Sequence changes in a minibinder against a Micromonospora cupin

The target was a cupin type-2 domain-containing protein from Micromonospora, with this sequence: MHRALLPFPSAAPAPFEVARWSVAPKTSNDLDVHRSREVWIIVSGSGTLTWGANQTAVLRAGDIAAFESKVPHQIHNDGPDPLLAISLYWLQEGD

The starting design was a 91-residue minibinder: MKYKVREARIGDVKIVVYAPVIIGGDRYIRVVVREGKKVYIGVIREDKRGNVKIVLPIPVETDEPDEKVLEKAAEIFEKFLEYVERERRRR

Backbone model:
Amino acid sequence: MHRALLPFPSAAPAPFEVARWSVAPKTSNDLDVHRSREVWIIVSGSGTLTWGANQTAVLRAGDIAAFESKVPHQIHNDGPDPLLAISLYWLQEGD
Amino acid sequence: MKYKVREARIGDVKIVVYAPVIIGGDRYIRVVVREGKKVYIGVIREDKRGNVKIVLPIPVETDEPDEKVLEKAAEIFEKFLEYVERERRRR
Repeated sequence: MHRALLPFPSAAPAPFEVARWSVAPKTSNDLDVHRSREVWIIVSGSGTLTWGANQTAVLRAGDIAAFESKVPHQIHNDGPDPLLAISLYWLQEGD
Repeated sequence: MKYKVREARIGDVKIVVYAPVIIGGDRYIRVVVREGKKVYIGVIREDKRGNVKIVLPIPVETDEPDEKVLEKAAEIFEKFLEYVERERRRR
């Protein structure tokens, strides 16, 4: 059985960075393109994601989105409440 | 209370994200990140002010299949959330 004991605190760095961000009602965030790979975790609210060349999808609380390196992505909040999200992002070798 | 587990894959990296759990007004997001034999079992806390921090950083190296890894992660998450509840009450 390969289970680590629960350390508090741990010295081991995470393989990703974490950020929290939000998009106000009736606005978009900036179109973003970067070498890092990224996962969005939608915490509350909703929005219309545009990514890649012309792909679109509606994301709601509980949804996630995943972006390969250099894939453009942007979300527009059409709703009345803030869209809140957490990103995990990292550089992969060869990015 | 119902929640979903979401999964994503980017290249050789697999990411599992669990529905957030609210404890004491803070939001806890459980994740399992795997690249080959390297597994990271983590919990991210978002406090009421919007600050985020990794509060459970457990790296594991294993050949076990994903199903076994997720079973172990569930046990670890349960113990960690019980610990968080206990620490909140002690304050």

The site lay across the target's strands and nearby loops. It combined nonpolar residues, including Phe16, Val18, Ile41, Ile64 and Trp90, with charged ones such as Arg20, Asp63 and Glu68. The binder met it mainly through its own strands.

All structures and outcomes were computed, with a predicted interface score standing in for experiment. Each mutant was made from, and compared with, the best design so far, and only superior mutants were carried forward. Changes always refer to the binder.

Mutant 1, p.Val31Met with p.Tyr40Ile, was far inferior by the score. In strand 5, binder Tyr40 had rested against target Ala14, Pro15 and Phe16, while Val31 in strand 4 had grazed target Phe16 and Leu88. The mutant could not be placed reliably, so its contacts were unknown.

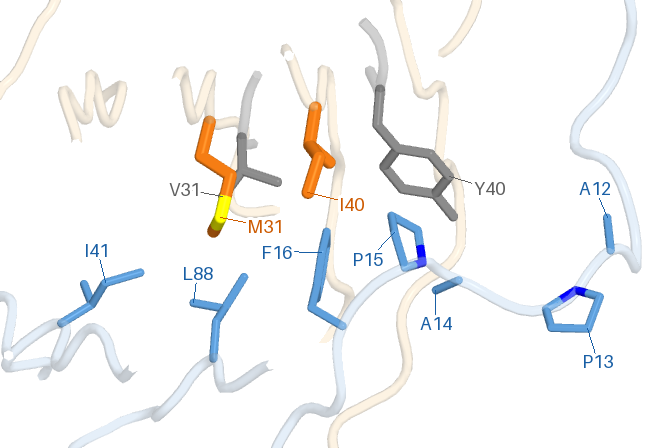
The p.Tyr40Ile and p.Val31Met changes near target Pro15, Phe16 and Leu88, with old side chains gray, new ones orange and target residues blue. These views use one predicted model apiece and draw its polar contacts as dashes; the discussion ignores those that don't recur across predictions.

Mutant 2 combined p.Ile15Ala, p.Tyr40Arg and p.Lys72Gln and scored as greatly inferior. Binder Ala15 in strand 2 kept target Val39 but no longer reached Trp90. Binder Arg40 hydrogen-bonded to target Gln92 and the Pro15 backbone, yet the pose shifted and binder Ile10 lost target Arg37 and Trp90. Position 72 stayed off the interface. The new polar bonds may have been a poor trade for nonpolar packing.

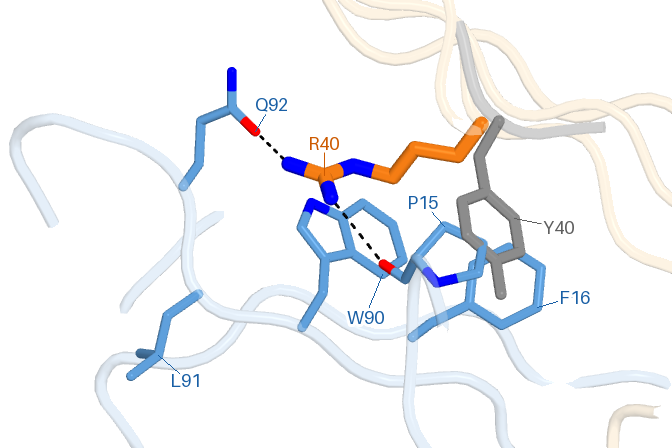
The p.Tyr40Arg change near target Pro15, Phe16, Trp90 and Gln92, with the old binder overlaid on the new pose.

With p.Glu7Val and p.Tyr40Val, mutant 3 was inferior. Binder position 7 only brushed target Ile64 in either form. Valine at 40 retained target Pro15 but lost Ala14 and Phe16, suggesting that it covered this patch less well than the aromatic ring.

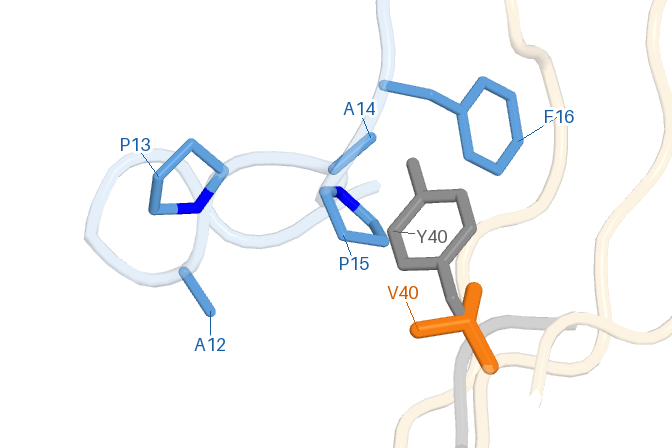
The p.Tyr40Val change beside target Ala14, Pro15 and Phe16.

Mutant 4 carried p.Gly11Asn and p.Val17Ile and was far inferior. In its loop, binder Asn11 kept the backbone hydrogen bond to target Glu68, added another, and touched Arg37. Binder Ile17 met target Ile41 and Ile64, as valine had. These contacts did not explain the decline.

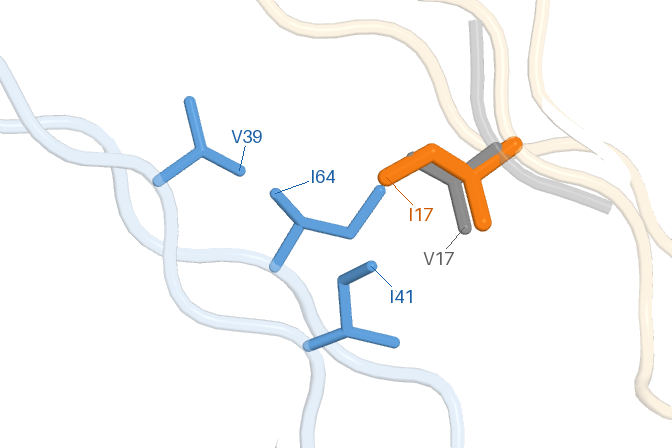
The p.Val17Ile change among target Val39, Ile41 and Ile64.

Mutant 5, p.Val33Ser with p.Glu35Arg, was superior by the score and became the best design so far. Both strand 4 positions were left with only marginal contact: 33 gave up packing against target Phe16, and 35 its hydrogen bond to target Gln92. Binder Val31 settled against target Leu88, which may have helped, but the cause of the gain was unclear.

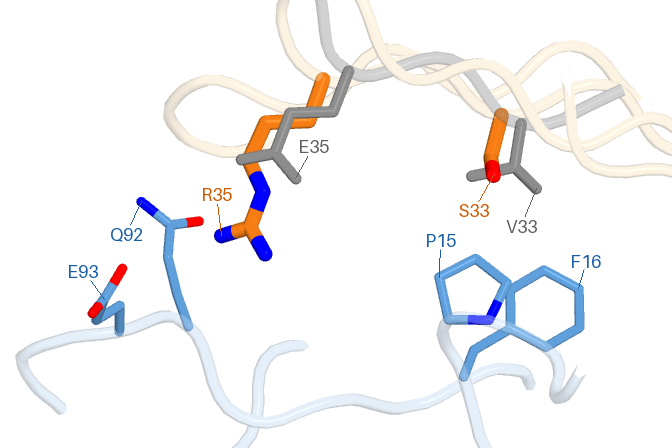
The p.Glu35Arg and p.Val33Ser changes near target Pro15, Phe16 and Gln92.

Adding p.Gly50Glu and p.Pro57Ser made mutant 6 superior, and both strand 6 changes were kept. Where glycine had hardly reached target Arg20, glutamate lay against it and formed a salt bridge, joining binder Glu46. Position 57 exchanged packing against target Ser10 for a hydrogen bond to the Ala12 backbone. The pose shifted, and the backbone of binder Ile10 bonded to target Arg37. Either the charge pairing or the hydrogen bonds could have contributed.

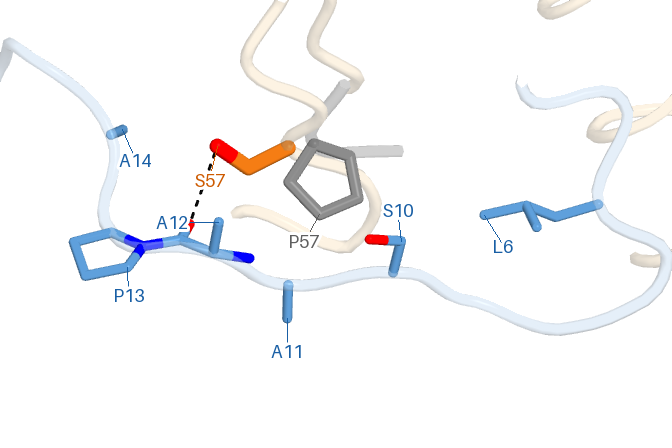
The p.Pro57Ser change beside target Ser10, Ala12 and Ala14.

Mutant 7 paired p.Ile54Val with p.Glu64Asp and proved inferior. Binder Ile54 in strand 6 had packed against target Val18, which the shorter valine only skimmed. Because loop position 64 made no lasting contact, reduced nonpolar packing was the likelier cause, although binder Arg35 also came near the like charge of target Arg37.

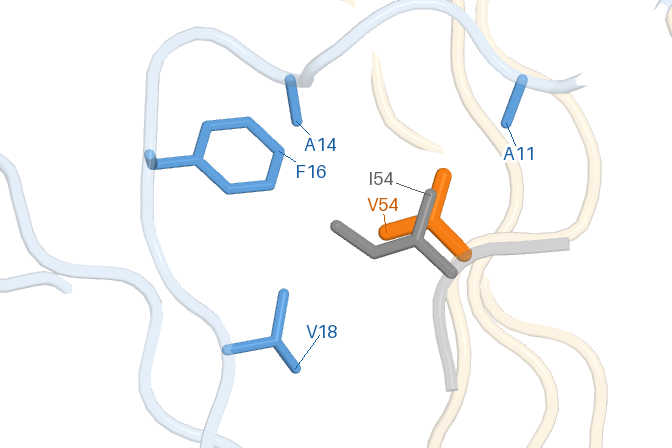
The p.Ile54Val change near target Ala14, Phe16 and Val18.

For mutant 8, p.Ile15Arg, p.Leu56Phe and p.Glu75Pro gave a far inferior score. No dependable pose emerged. Of the original residues, only binder Ile15 had steadily touched the target, at Trp90. A charge at that nonpolar contact could have been harmful, as could a proline in the binder's helix.

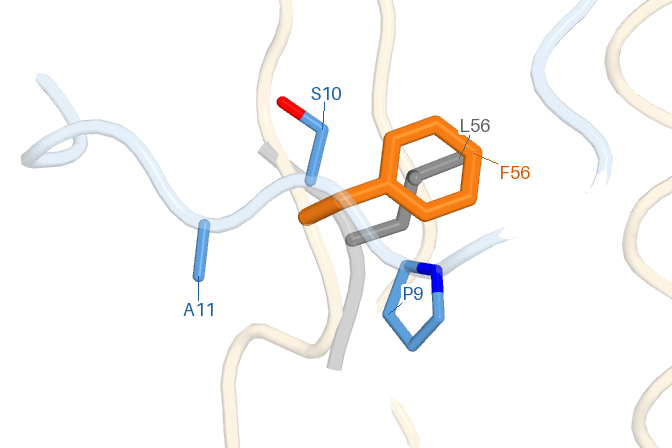
The p.Leu56Phe change near target Pro9, Ser10 and Ala11, with the mutant overlaid on the earlier pose.

Mutant 9, p.Glu46Asp with p.Glu50Gln, was roughly equivalent by the score and was not retained. Binder Asp46 preserved the salt bridge to target Arg20 and touched Ile86. Neutral Gln50 on the binder lost its bridge but still lay against that arginine. One acidic partner appeared sufficient in this setting.

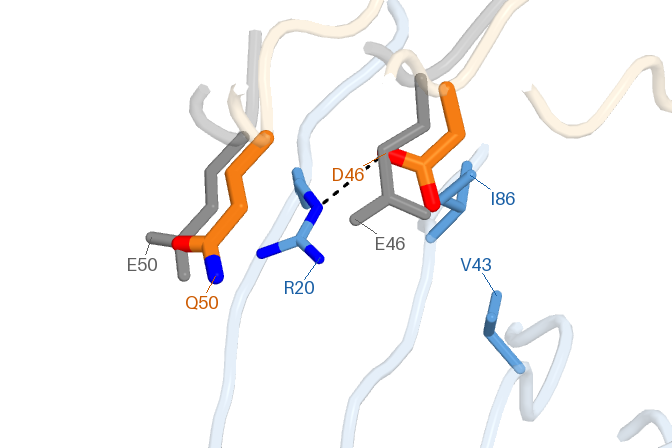
The p.Glu46Asp and p.Glu50Gln changes near target Arg20, Val43 and Ile86.

Mutant 10 introduced p.Leu56Phe and p.Val60Thr and was inferior by a wide margin. Neither strand 6 position had been in steady contact. The new phenylalanine reached target Phe8, but hydrogen bonds from binder Ile10 to target Arg37 and from binder Asp12 to target Gln92 disappeared. Those losses may have outweighed the aromatic contact.

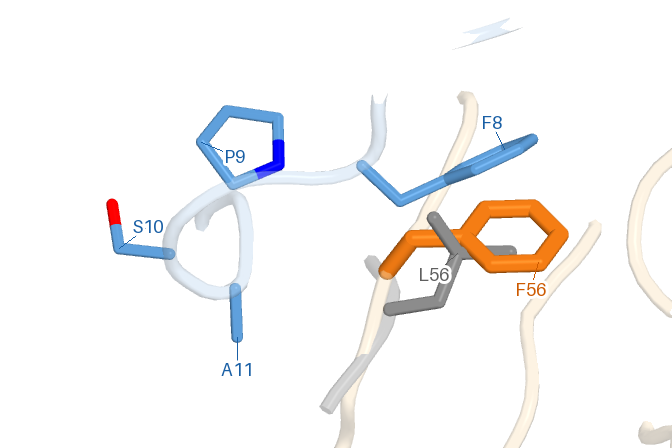
The p.Leu56Phe change beside target Phe8, Pro9 and Ser10.

With p.Leu56Ala and p.Pro59Ile, mutant 11 scored as inferior. Binder Ala56 gained contact with target Phe8, and position 59 stayed against target Ala12. Apart from binder Arg35 leaving target Gln92, the contacts offered little explanation.

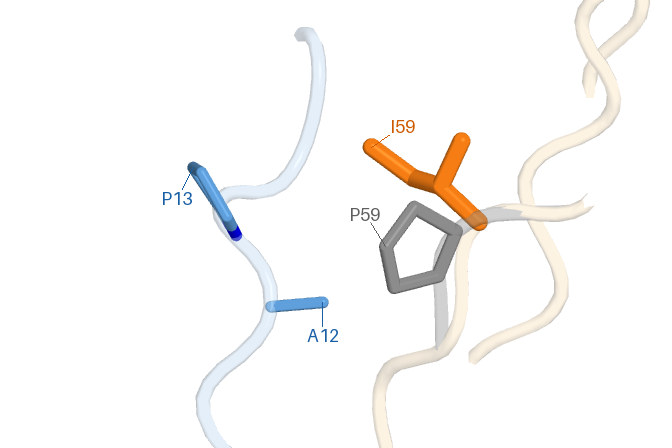
The p.Pro59Ile change beside target Ala12 and Pro13.

Mutant 12, p.Tyr40Leu with p.Tyr83Phe, was far inferior. Binder position 40 moved from target Ala14 and Pro15 to Pro15 and Phe16, while Phe83 and Lys79 in the binder's helix gained target Phe8. Nonpolar character alone may not have replaced tyrosine at 40, though the two changes were not separated.

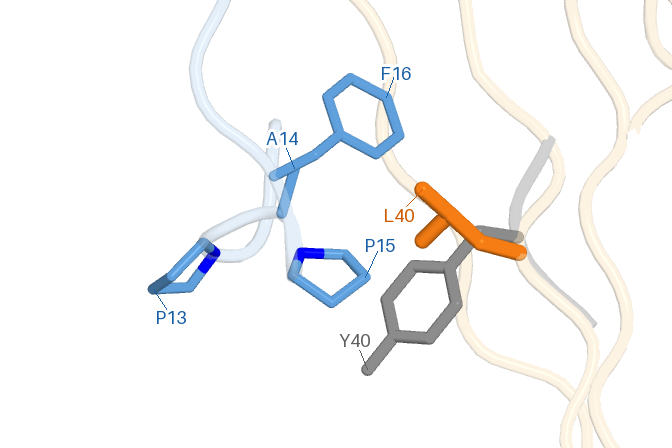
The p.Tyr40Leu change near target Ala14, Pro15 and Phe16.

The changes p.Arg6Asn and p.Leu56Ile left mutant 13 inferior by the score. In strand 1, binder Asn6 kept target Ile64 and hydrogen-bonded to the Gly62 backbone, but lacked arginine's salt bridge to Asp63. Binder Ile56 newly touched target Phe8. The missing charge pair was a plausible cost.

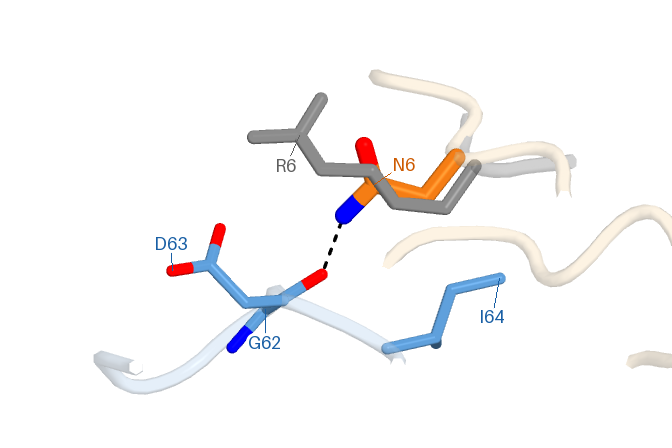
The p.Arg6Asn change beside target Gly62, Asp63 and Ile64.

Mutant 14 contained p.Tyr40Glu and p.Glu46Lys and was greatly inferior. Its placement was too uncertain to assign contacts. Judging from the earlier pose, lysine would have turned a salt bridge with target Arg20 into repulsion, and glutamate would have put charge against nonpolar target Ala14 and Pro15.

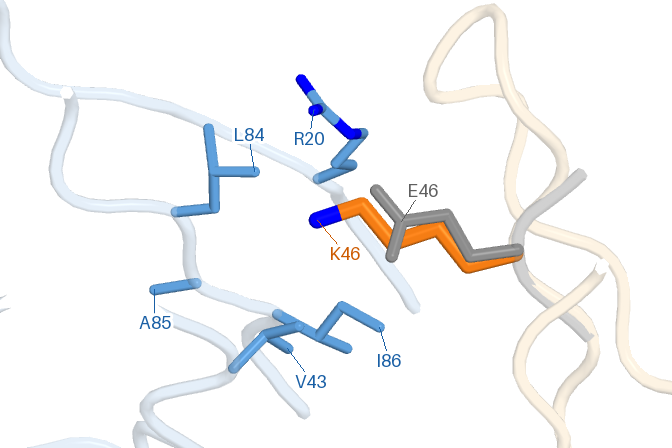
The p.Glu46Lys change near target Arg20, Val43 and Ile86, with the mutant overlaid on the earlier pose.

Mutant 15, with p.Ile10Gln, p.Glu61Ala and p.Glu64Lys, was far inferior by the score. Binder Ile10 in strand 1 had nestled among target Arg37, Ala66, Glu68 and Trp90. Glutamine bonded to the backbone of target Ala66 and Glu68 but lost Arg37, and binder Ile29 left target Ile86. The site seemed to prefer a nonpolar side chain, although the altered charges at 61 and 64, both off the interface, could also have mattered.

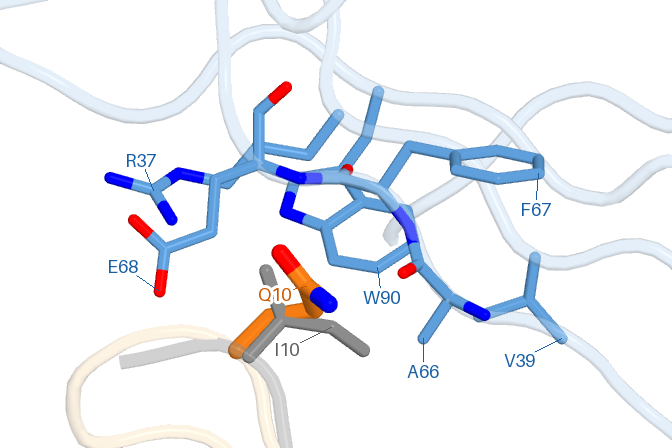
The p.Ile10Gln change among target Arg37, Ala66, Glu68 and Trp90.

Mutant 16 combined p.Val13Ser, p.Gly42Val and p.Phe80Tyr and was superior, becoming the best design so far. Valine at 42 in strand 5 reached target Phe16, where glycine had offered no side chain. Binder Ser13 largely withdrew from target Trp90, and position 80 had no steady contact before or after. Binder Ile10 gained target Phe67, and binder Asp12 added a backbone hydrogen bond to target Gln92. The gain could have come from covering Phe16 or from these adjustments.

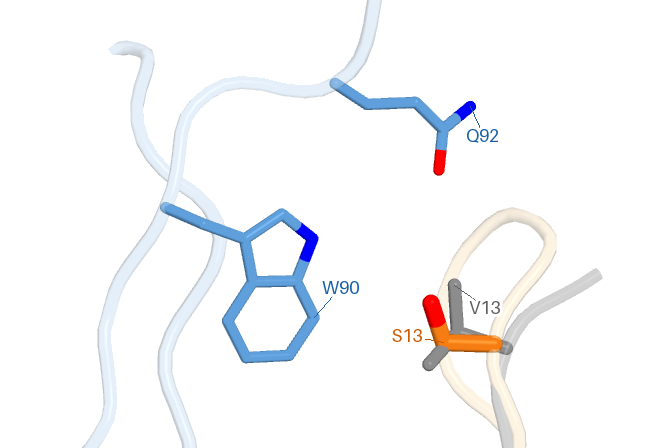
The p.Val13Ser change near target Trp90 and Gln92.

Mutant 17, p.Val52Tyr with p.Lys79Phe, scored as inferior. In strand 6, binder Tyr52 kept target Val18, Ala19 and Arg20 and bonded to the Val18 backbone, but lost Ile86. Binder Phe79 gained target Leu6 and Phe8. Meanwhile binder Ile54 lost target Ala14 and Phe16, suggesting that added bulk disturbed neighboring packing.

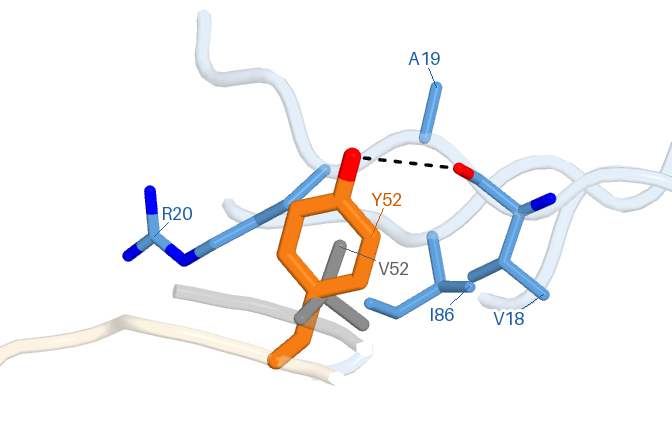
The p.Val52Tyr change near target Val18, Ala19, Arg20 and Ile86.

The best design overall was mutant 16, far superior to the start by the score and with a confidently predicted interface. It carried p.Val13Ser, p.Val33Ser, p.Glu35Arg, p.Gly42Val, p.Gly50Glu, p.Pro57Ser and p.Phe80Tyr.

Its sequence was: MKYKVREARIGDSKIVVYAPVIIGGDRYIRVVSRRGKKVYIVVIREDKRENVKIVLSIPVETDEPDEKVLEKAAEIFEKYLEYVERERRRR

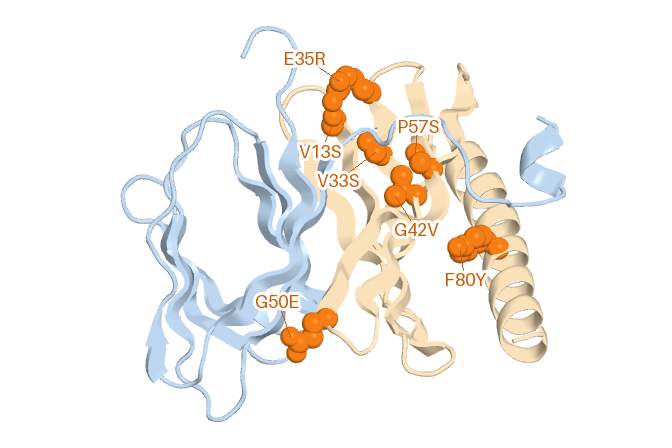
The final complex, with the target pale blue, the binder pale orange and side chains that differ from the start as orange spheres.

The predictions favored a binder sheet presenting medium-sized nonpolar side chains. Binder Ile10 and Ile15 covered target Trp90, and binder Val17 met target Ile41 and Ile64. Binder Val31, Val42, Ile44, Val52 and Ile54 covered the target's Phe16 and Val18 patch. Tyrosine was favored at binder position 40, over target Pro15: every mutant replacing it was inferior, though each carried other changes. Around this core, the predictions favored complementary charges, with binder Arg6 facing target Asp63 and an acid at 46, optionally joined by one at 50, facing target Arg20. Binder Gly11, Asp12 and Ser57 supplied hydrogen bonds to target Glu68, Gln92 and Ser10, respectively.

Because no change was tested alone, the features to avoid were also inferences. The predictions disfavored polar or smaller replacements for binder Ile10, Ile15 and Ile54, a bulky ring at 52, and lysine at 46 opposite target Arg20. Mutants replacing binder Leu56 were consistently inferior, and added contact with target Phe8 was not enough to improve a design.